User: How can a small helical binder cover exposed hydrophobic side chains while also satisfying the charged groups around them? That is the problem at this site on a bacterial toxin.

The target sequence is: MYRLSVEASTDLDSILDYSFINFGANVMIKYYKSLEKCFDILDDNPDLGIEVEHIRPDYLCLQHRSHLIFYKKIKVGILIVRLLHANMDVSRHFN

The starting minibinder is: MTLKERMIRKARDKRSEARRTGASREERSRTRRELLDELAAYGPPAFASPQDYLAVFKAIVAI

Structure prediction before any mutation:
């Protein structure tokens, strides 16, 4: 099973706000559904992401469309730790 | 009660039920999908504002 950190939940909110404002309700709902499906796939296949030890030693990263999904393995599944736009300065959004 | 208020209450009740019963992630995902389909069927014009539509959507996502 997968869980979102408080920070990732805030990130998701921002992504969905942006999608709604710029692309409308249908695009927002479709993108959310695609993200949720991607989280399910990562939960089933945690090693699909690339290790990003230069950010954190136990973090993995997978790109879904225009966003980077940062996650780590936990005892029961995965924890989604951040969702950042692929063009963002990643270092500003950790610590 | 407004459509916004009814749908937010429904989403919150579903979240509370899922927590109380220990619903699996798959069960929660199915619940979210069902409510998102309902929200999409109404569409934004059924709500007083786009902000109301977004508020309902976010309540569903929180399930």
């Amino acid at each position: 099973m997968y869980r979102l950190s408080v920070e990732a939940s805030t990130d998701l909110d921002s992504i969905l706000d942006y999608s709604f404002i710029n692309f409308g309700a249908n695009v927002m709902i479709k993108y959310y559904k695609s993200l949720e499906k991607c989280f399910d796939i990562l939960d089933d296949n945690p090693d699909l992401g690339i290790e990003v030890e230069h950010i954190r030693p136990d973090y993995l990263c997978l790109q879904h469309r225009s966003h980077l999904i940062f996650y780590k393995k936990i005892k029961v599944g995965i924890l989604i730790v951040r969702l950042l736009h692929a063009n963002m300065d990643v270092s500003r959004h950790f610590n | 009660m407004t459509l916004k208020e009814r749908m937010i209450r429904k989403a919150r009740d579903k979240r509370s039920e899922a927590r109380r019963t220990g619903a699996s992630r798959e069960e929660r995902s199915r619940t979210r999908r069902e409510l998102l389909d309902e929200l999409a069927a109404y569409g934004p014009p059924a709500f007083a504002s786009p902000q109301d539509y977004l508020a309902v959507f976010k309540a569903i996502v929180a399930i």

Model: Burying nonpolar surface generally helps, but polar groups stripped of water need new partners. All structures and outcomes here are computed predictions, not assay measurements. Each mutant is built on and compared with the incumbent, the best design so far.

User: What does R25L do in the binder's second helix?

Model: It is inferior by the score. Binder Arg25 rests against target Tyr2 and forms a salt bridge with target Asp40. Leucine cannot make that bridge, but the mutant has no reliably predicted placement, so the cause is uncertain.

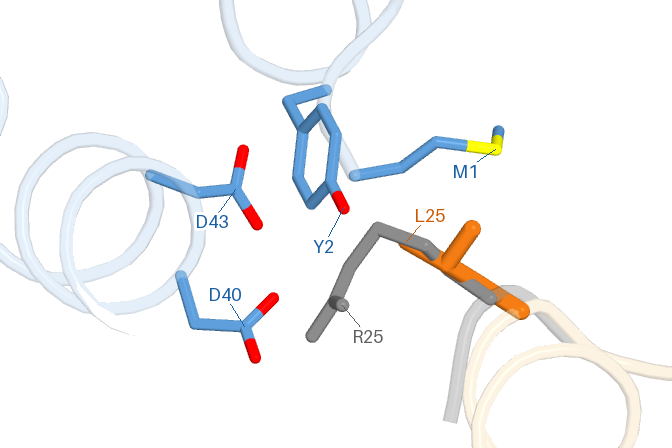
R25L near target Met1, Tyr2, Asp40 and Asp43, with the old side chain gray, the new one orange and target residues blue. These views use one predicted model apiece and draw its polar contacts as dashes; only those that persist from model to model count as bonds in the text.

User: And S29A+L54P?

Model: This mutant is far inferior. Binder Ser29 hydrogen-bonds to target Glu36, while Leu54, in the binder's third helix, covers target Phe20 and Met28. No dependable complex emerges. Proline may disrupt the helix, though the pair cannot isolate that effect.

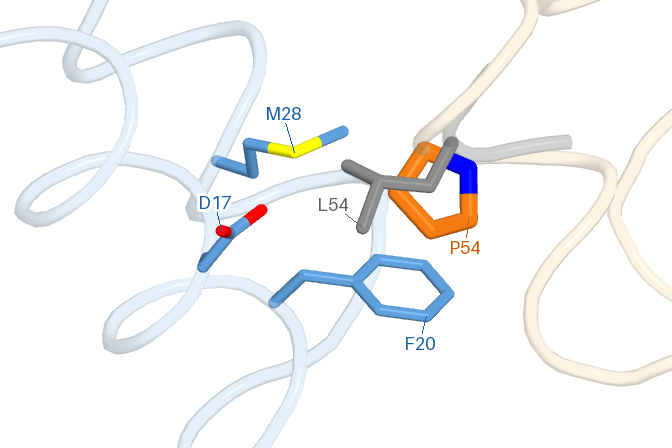
L54P beside target Asp17, Phe20 and Met28.

User: How does D37T fare?

Model: By the score, it is inferior. Asp37, in the binder's second helix, forms a salt bridge with target Lys33. Neutral threonine only grazes that lysine, suggesting that the charge pairing matters.

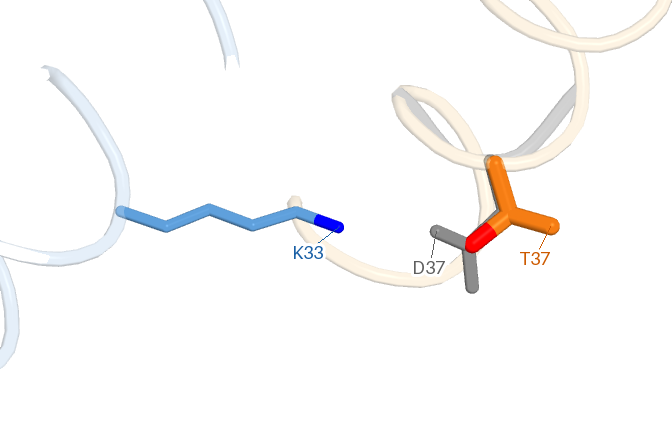
D37T beside target Lys33.

User: What about F57Y?

Model: It is inferior by a wide margin. Phe57, in the binder's third helix, nestles among target Leu16, Met28, Ile29 and Tyr32. With tyrosine, the binder has no trustworthy placement, perhaps because this nonpolar pocket offers a hydroxyl neither room nor a partner.

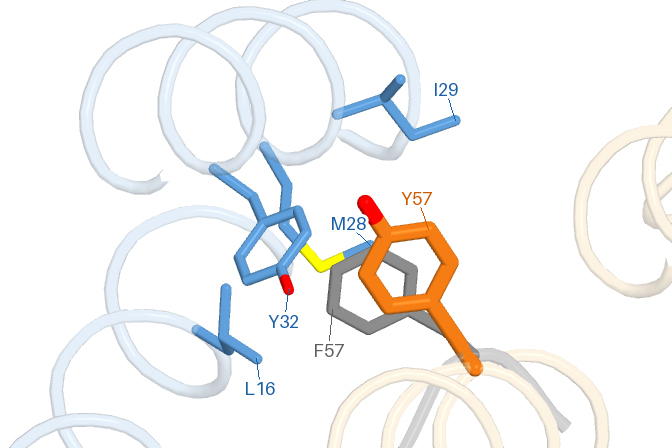
F57Y among target Leu16, Met28, Ile29 and Tyr32.

User: What does S29A do alone?

Model: The mutant is inferior. Alanine lacks the hydroxyl that bonds to target Glu36 and scarcely reaches that residue. Binder Arg32 also loses its hydrogen bond to target Tyr32, so the serine may support a small polar network.

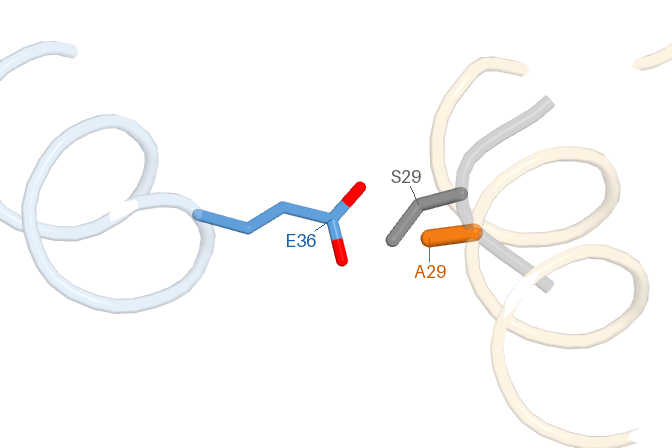
S29A beside target Glu36.

User: And V61I, in the third helix?

Model: It is superior by the score and becomes the incumbent. Both valine and isoleucine lie against target Tyr32. The extra carbon probably fills the space beside that ring better, although it gains no new partner.

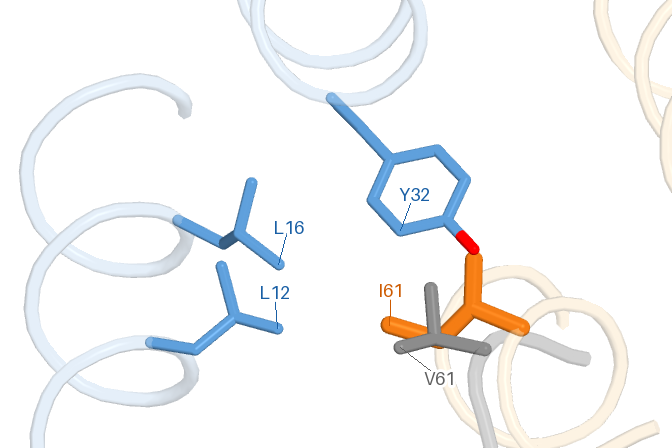
V61I near target Leu12, Leu16 and Tyr32.

User: How does R33H compare?

Model: This mutant is superior, so R33H is carried forward with V61I. Arg33, in the binder's second helix, has no lasting contact with the target. Histidine leans on target Lys33 and hydrogen-bonds to target Glu36. A compact, mostly neutral ring may suit a spot beside lysine better than a long cation does.

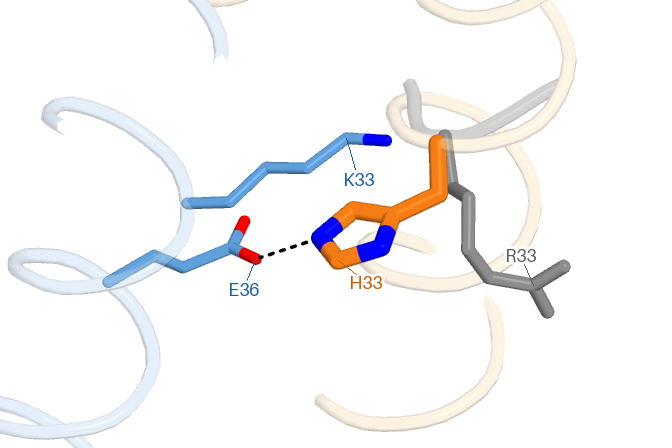
R33H beside target Lys33 and Glu36.

User: What happens with Y53F+K58Y?

Model: The pair is superior, and both third-helix changes join the incumbent. Binder Phe53 keeps the tyrosine's contacts with target Phe20 and Ala25. Binder Tyr58 replaces the lysine's salt bridge to target Asp17 with a hydrogen bond, lies against target Asp13 and Leu16, and bonds to the backbone of that Asp13. This broader contact could explain the gain, though the pair alone cannot assign credit.

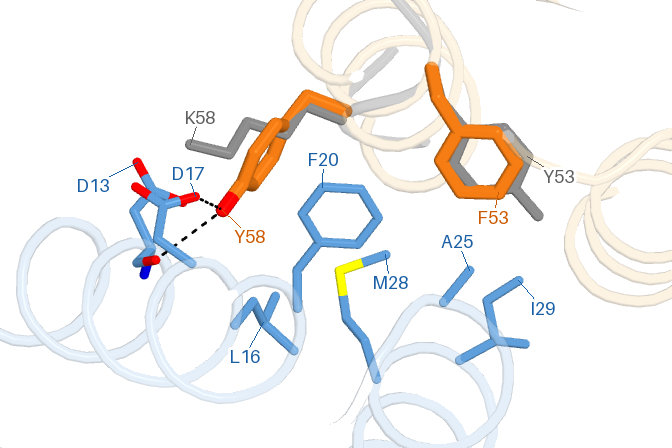
Y53F+K58Y with target Asp13, Leu16, Asp17, Phe20 and Ala25.

User: And Y58L?

Model: It is far inferior by the score. Leucine still meets target Asp13, but loses both hydrogen bonds and the contact with target Leu16. Nonpolar bulk alone apparently cannot replace a long ring tipped with a hydroxyl.

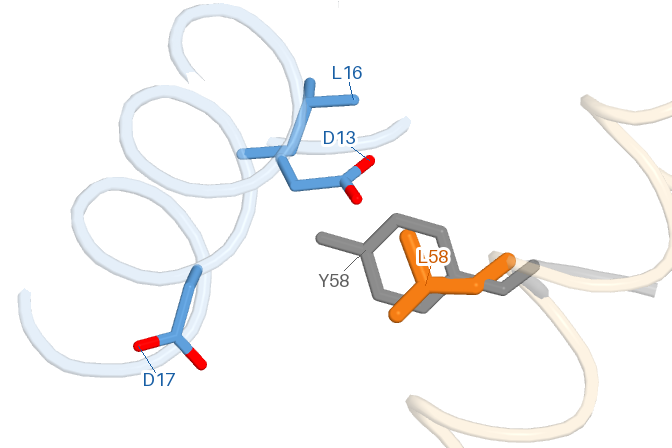
Y58L beside target Asp13, Leu16 and Asp17.

User: What about F53Y+I61Y?

Model: This mutant is greatly inferior. Binder Tyr53 retains target Phe20 and Ala25, while binder Tyr61 keeps target Tyr32 and adds target Leu12. The contacts do not explain the drop, though the larger ring at position 61 may fit awkwardly.

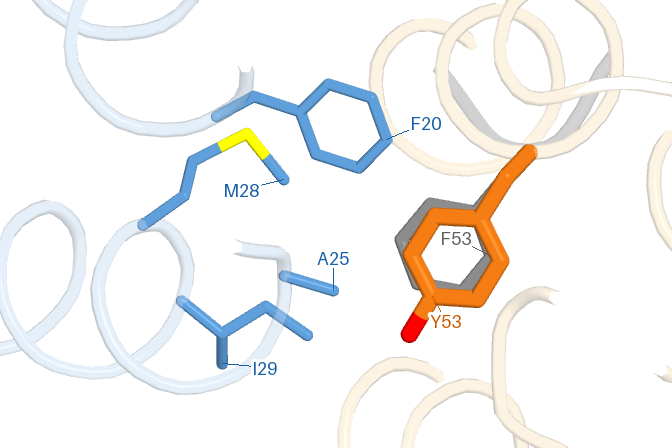
F53Y near target Phe20, Ala25, Met28 and Ile29.

User: How does P44M+Y58N fare?

Model: By the score, it is far inferior. In a binder loop, methionine exchanges the proline's contact with target Ala25 for one with target Phe20. Binder Asn58 holds none of the tyrosine's contacts, probably being too short. Either that loss or a looser loop could contribute.

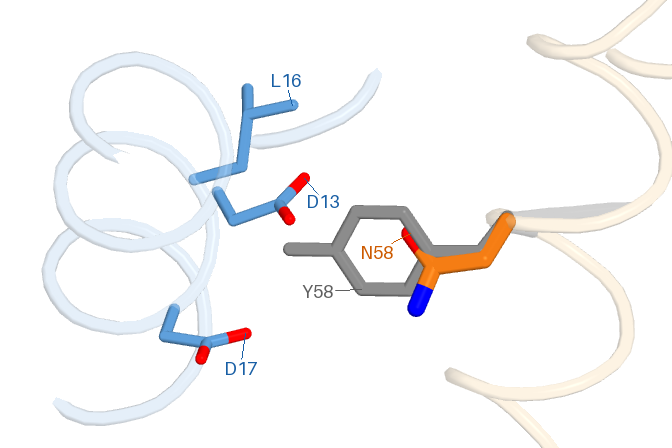
Y58N near target Asp13, Leu16 and Asp17.

User: What does F57W do?

Model: It is inferior by a large margin, and the prediction settles on no convincing complex. Tryptophan's double ring is probably too big for the pocket that binder Phe57 fills among target Leu16, Met28, Ile29 and Tyr32.

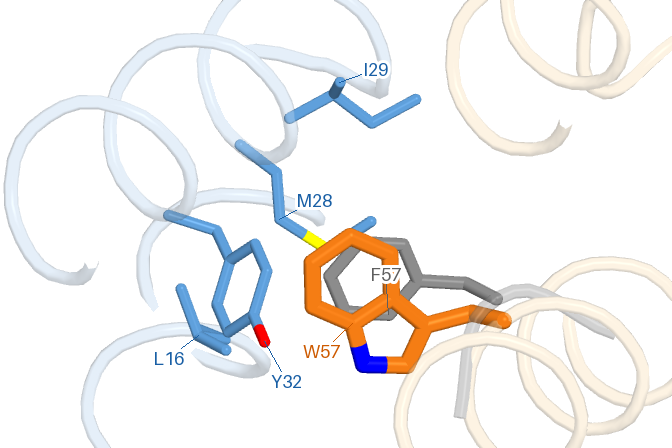
F57W among target Leu16, Met28, Ile29 and Tyr32.

User: And L54F?

Model: It is about level with the incumbent and is not kept. Phenylalanine retains target Phe20 and Met28 and adds target Leu16, while binder Pro44 also reaches that Phe20. However, binder Arg32 loses its bond to target Tyr32, and binder Tyr58 trades its packing and backbone bond at target Asp13 for a side-chain bond. The gains and losses may cancel.

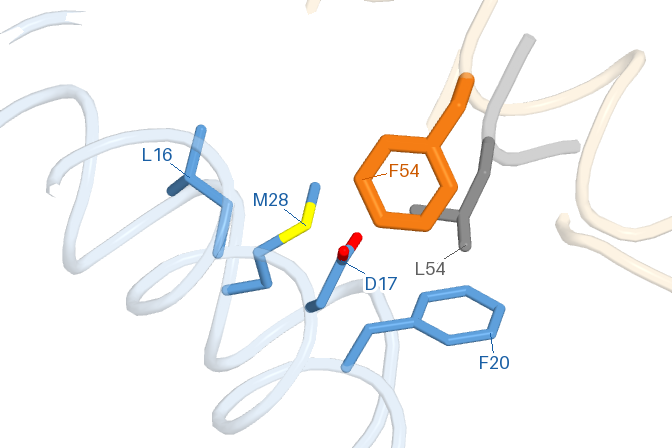
L54F beside target Leu16, Asp17, Phe20 and Met28.

User: What about F53Y alone?

Model: The score is essentially unchanged, and binder Phe53 stays. Either ring covers target Phe20 and Ala25, so the hydroxyl seems unimportant. This points to K58Y as the source of the gain in Y53F+K58Y, and to I61Y as the liability in F53Y+I61Y.

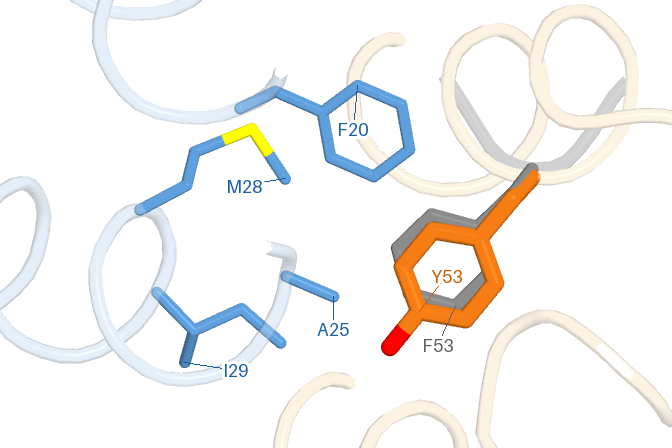
F53Y beside target Phe20, Ala25, Met28 and Ile29.

User: How does L54I+I61Q compare?

Model: The pair is far inferior. Binder Ile54 keeps target Met28 but loses target Phe20, and binder Tyr58 parts from target Leu16. Binder Gln61 still meets target Tyr32, now with a polar side chain. Both changes plausibly thin the hydrophobic cover, in unknown shares.

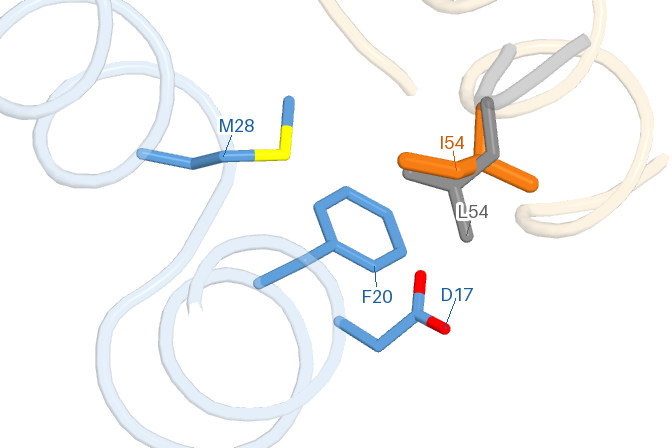
L54I near target Asp17, Phe20 and Met28.

User: And R32H+F57I?

Model: This mutant is much inferior by the score, with no credible docking arrangement. Binder Arg32 normally bonds to target Tyr32 and pairs with target Glu36. Histidine is shorter and mostly uncharged, while isoleucine may underfill the pocket of binder Phe57. Either could be responsible.

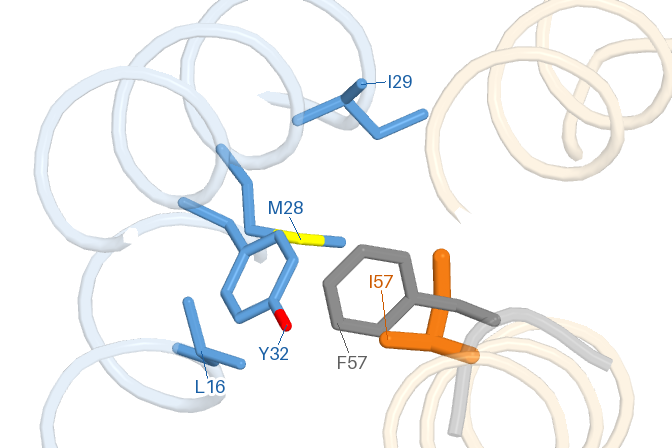
F57I among target Leu16, Met28, Ile29 and Tyr32.

User: What does R25M do?

Model: It roughly ties with the incumbent, which stays. There, binder Arg25 touches target Tyr2 and forms salt bridges with target Asp40, Asp43 and Asp44. Methionine gives up the bridges and lies against target Met1 and Tyr2, suggesting that those charge pairs are replaceable.

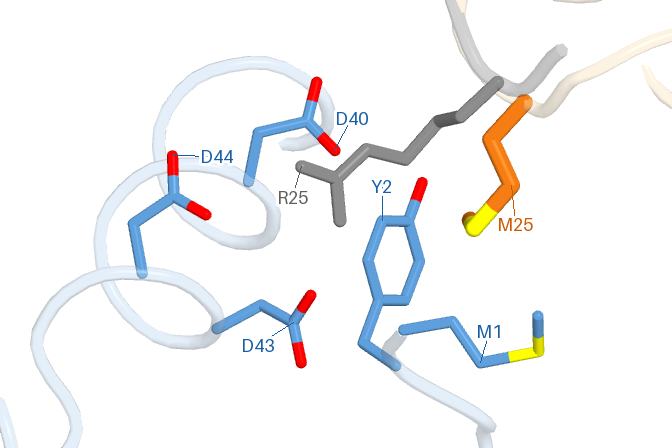
R25M near target Met1, Tyr2, Asp40, Asp43 and Asp44.

User: What about R25G+A62D?

Model: The result is about even, and neither change is kept. Binder Gly25 merely brushes target Met1, and binder position 62 has no persistent contact as alanine or aspartate. The arginine thus looks dispensable in this incumbent. R25L's earlier loss may reflect the different background or leucine itself, but the contacts do not settle it.

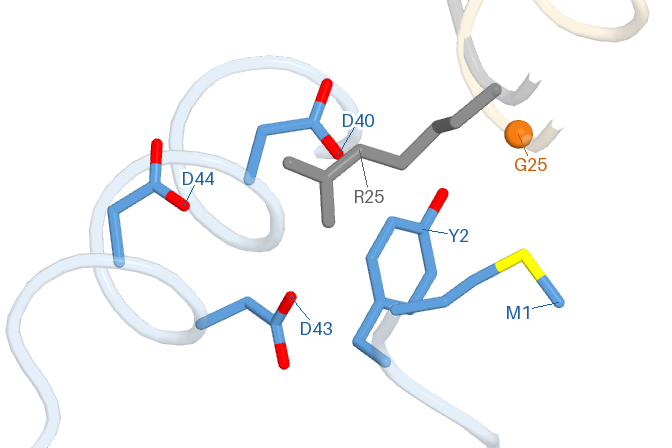
R25G near target Met1, Tyr2, Asp40, Asp43 and Asp44.

User: And A40N+Y58R?

Model: It is inferior by the score. In the binder's second helix, Asn40 bonds to target Asn26 and rests on target Ile29, both of which alanine hardly reaches. Binder Arg58 pairs with target Asp17 but abandons target Asp13 and Leu16. Elsewhere, binder Pro44 gains target Phe20, and binder Arg32 loses its bond to target Tyr32. Losing the tyrosine may outweigh the gains, though neither change is isolated.

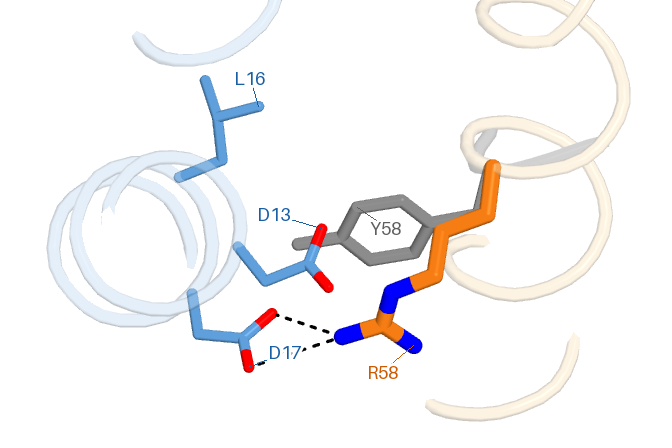
Y58R beside target Asp13, Leu16 and Asp17.

User: Which design is best overall?

Model: The one carrying R33H+Y53F+K58Y+V61I, which is far superior to the start by the score and has a confidently predicted interface.

Its sequence is: MTLKERMIRKARDKRSEARRTGASREERSRTRHELLDELAAYGPPAFASPQDFLAVFYAIIAI

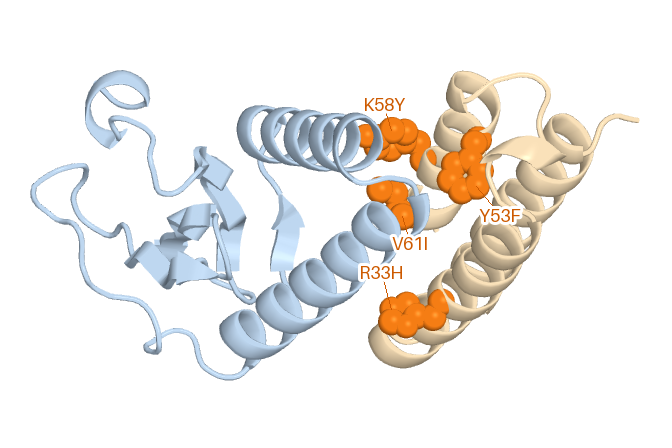
The whole final complex, with the target pale blue, the binder pale orange and the side chains of R33H+Y53F+K58Y+V61I as orange spheres.

User: What does this target want from a binder?

Model: The predictions favor a closely fitted hydrophobic face on the binder's third helix: phenylalanine at 57 in the central pocket, isoleucine at 61, leucine or phenylalanine at 54, and phenylalanine or tyrosine at 53. At 58 they favor tyrosine, which covers target Leu16 while hydrogen-bonding to target Asp13 and Asp17.

On the second helix they favor polar partners, with binder Ser29, Arg32 and His33 around target Glu36 and binder Asp37 opposite target Lys33, although the arginine is never tested alone. Binder position 25 appears more forgiving in the improved design.

The predictions argue against enlarging binder Phe57, replacing binder Tyr58, placing tyrosine at 61, or removing the hydroxyl at 29 or the charge at 37. Proline within the third helix is probably also best avoided.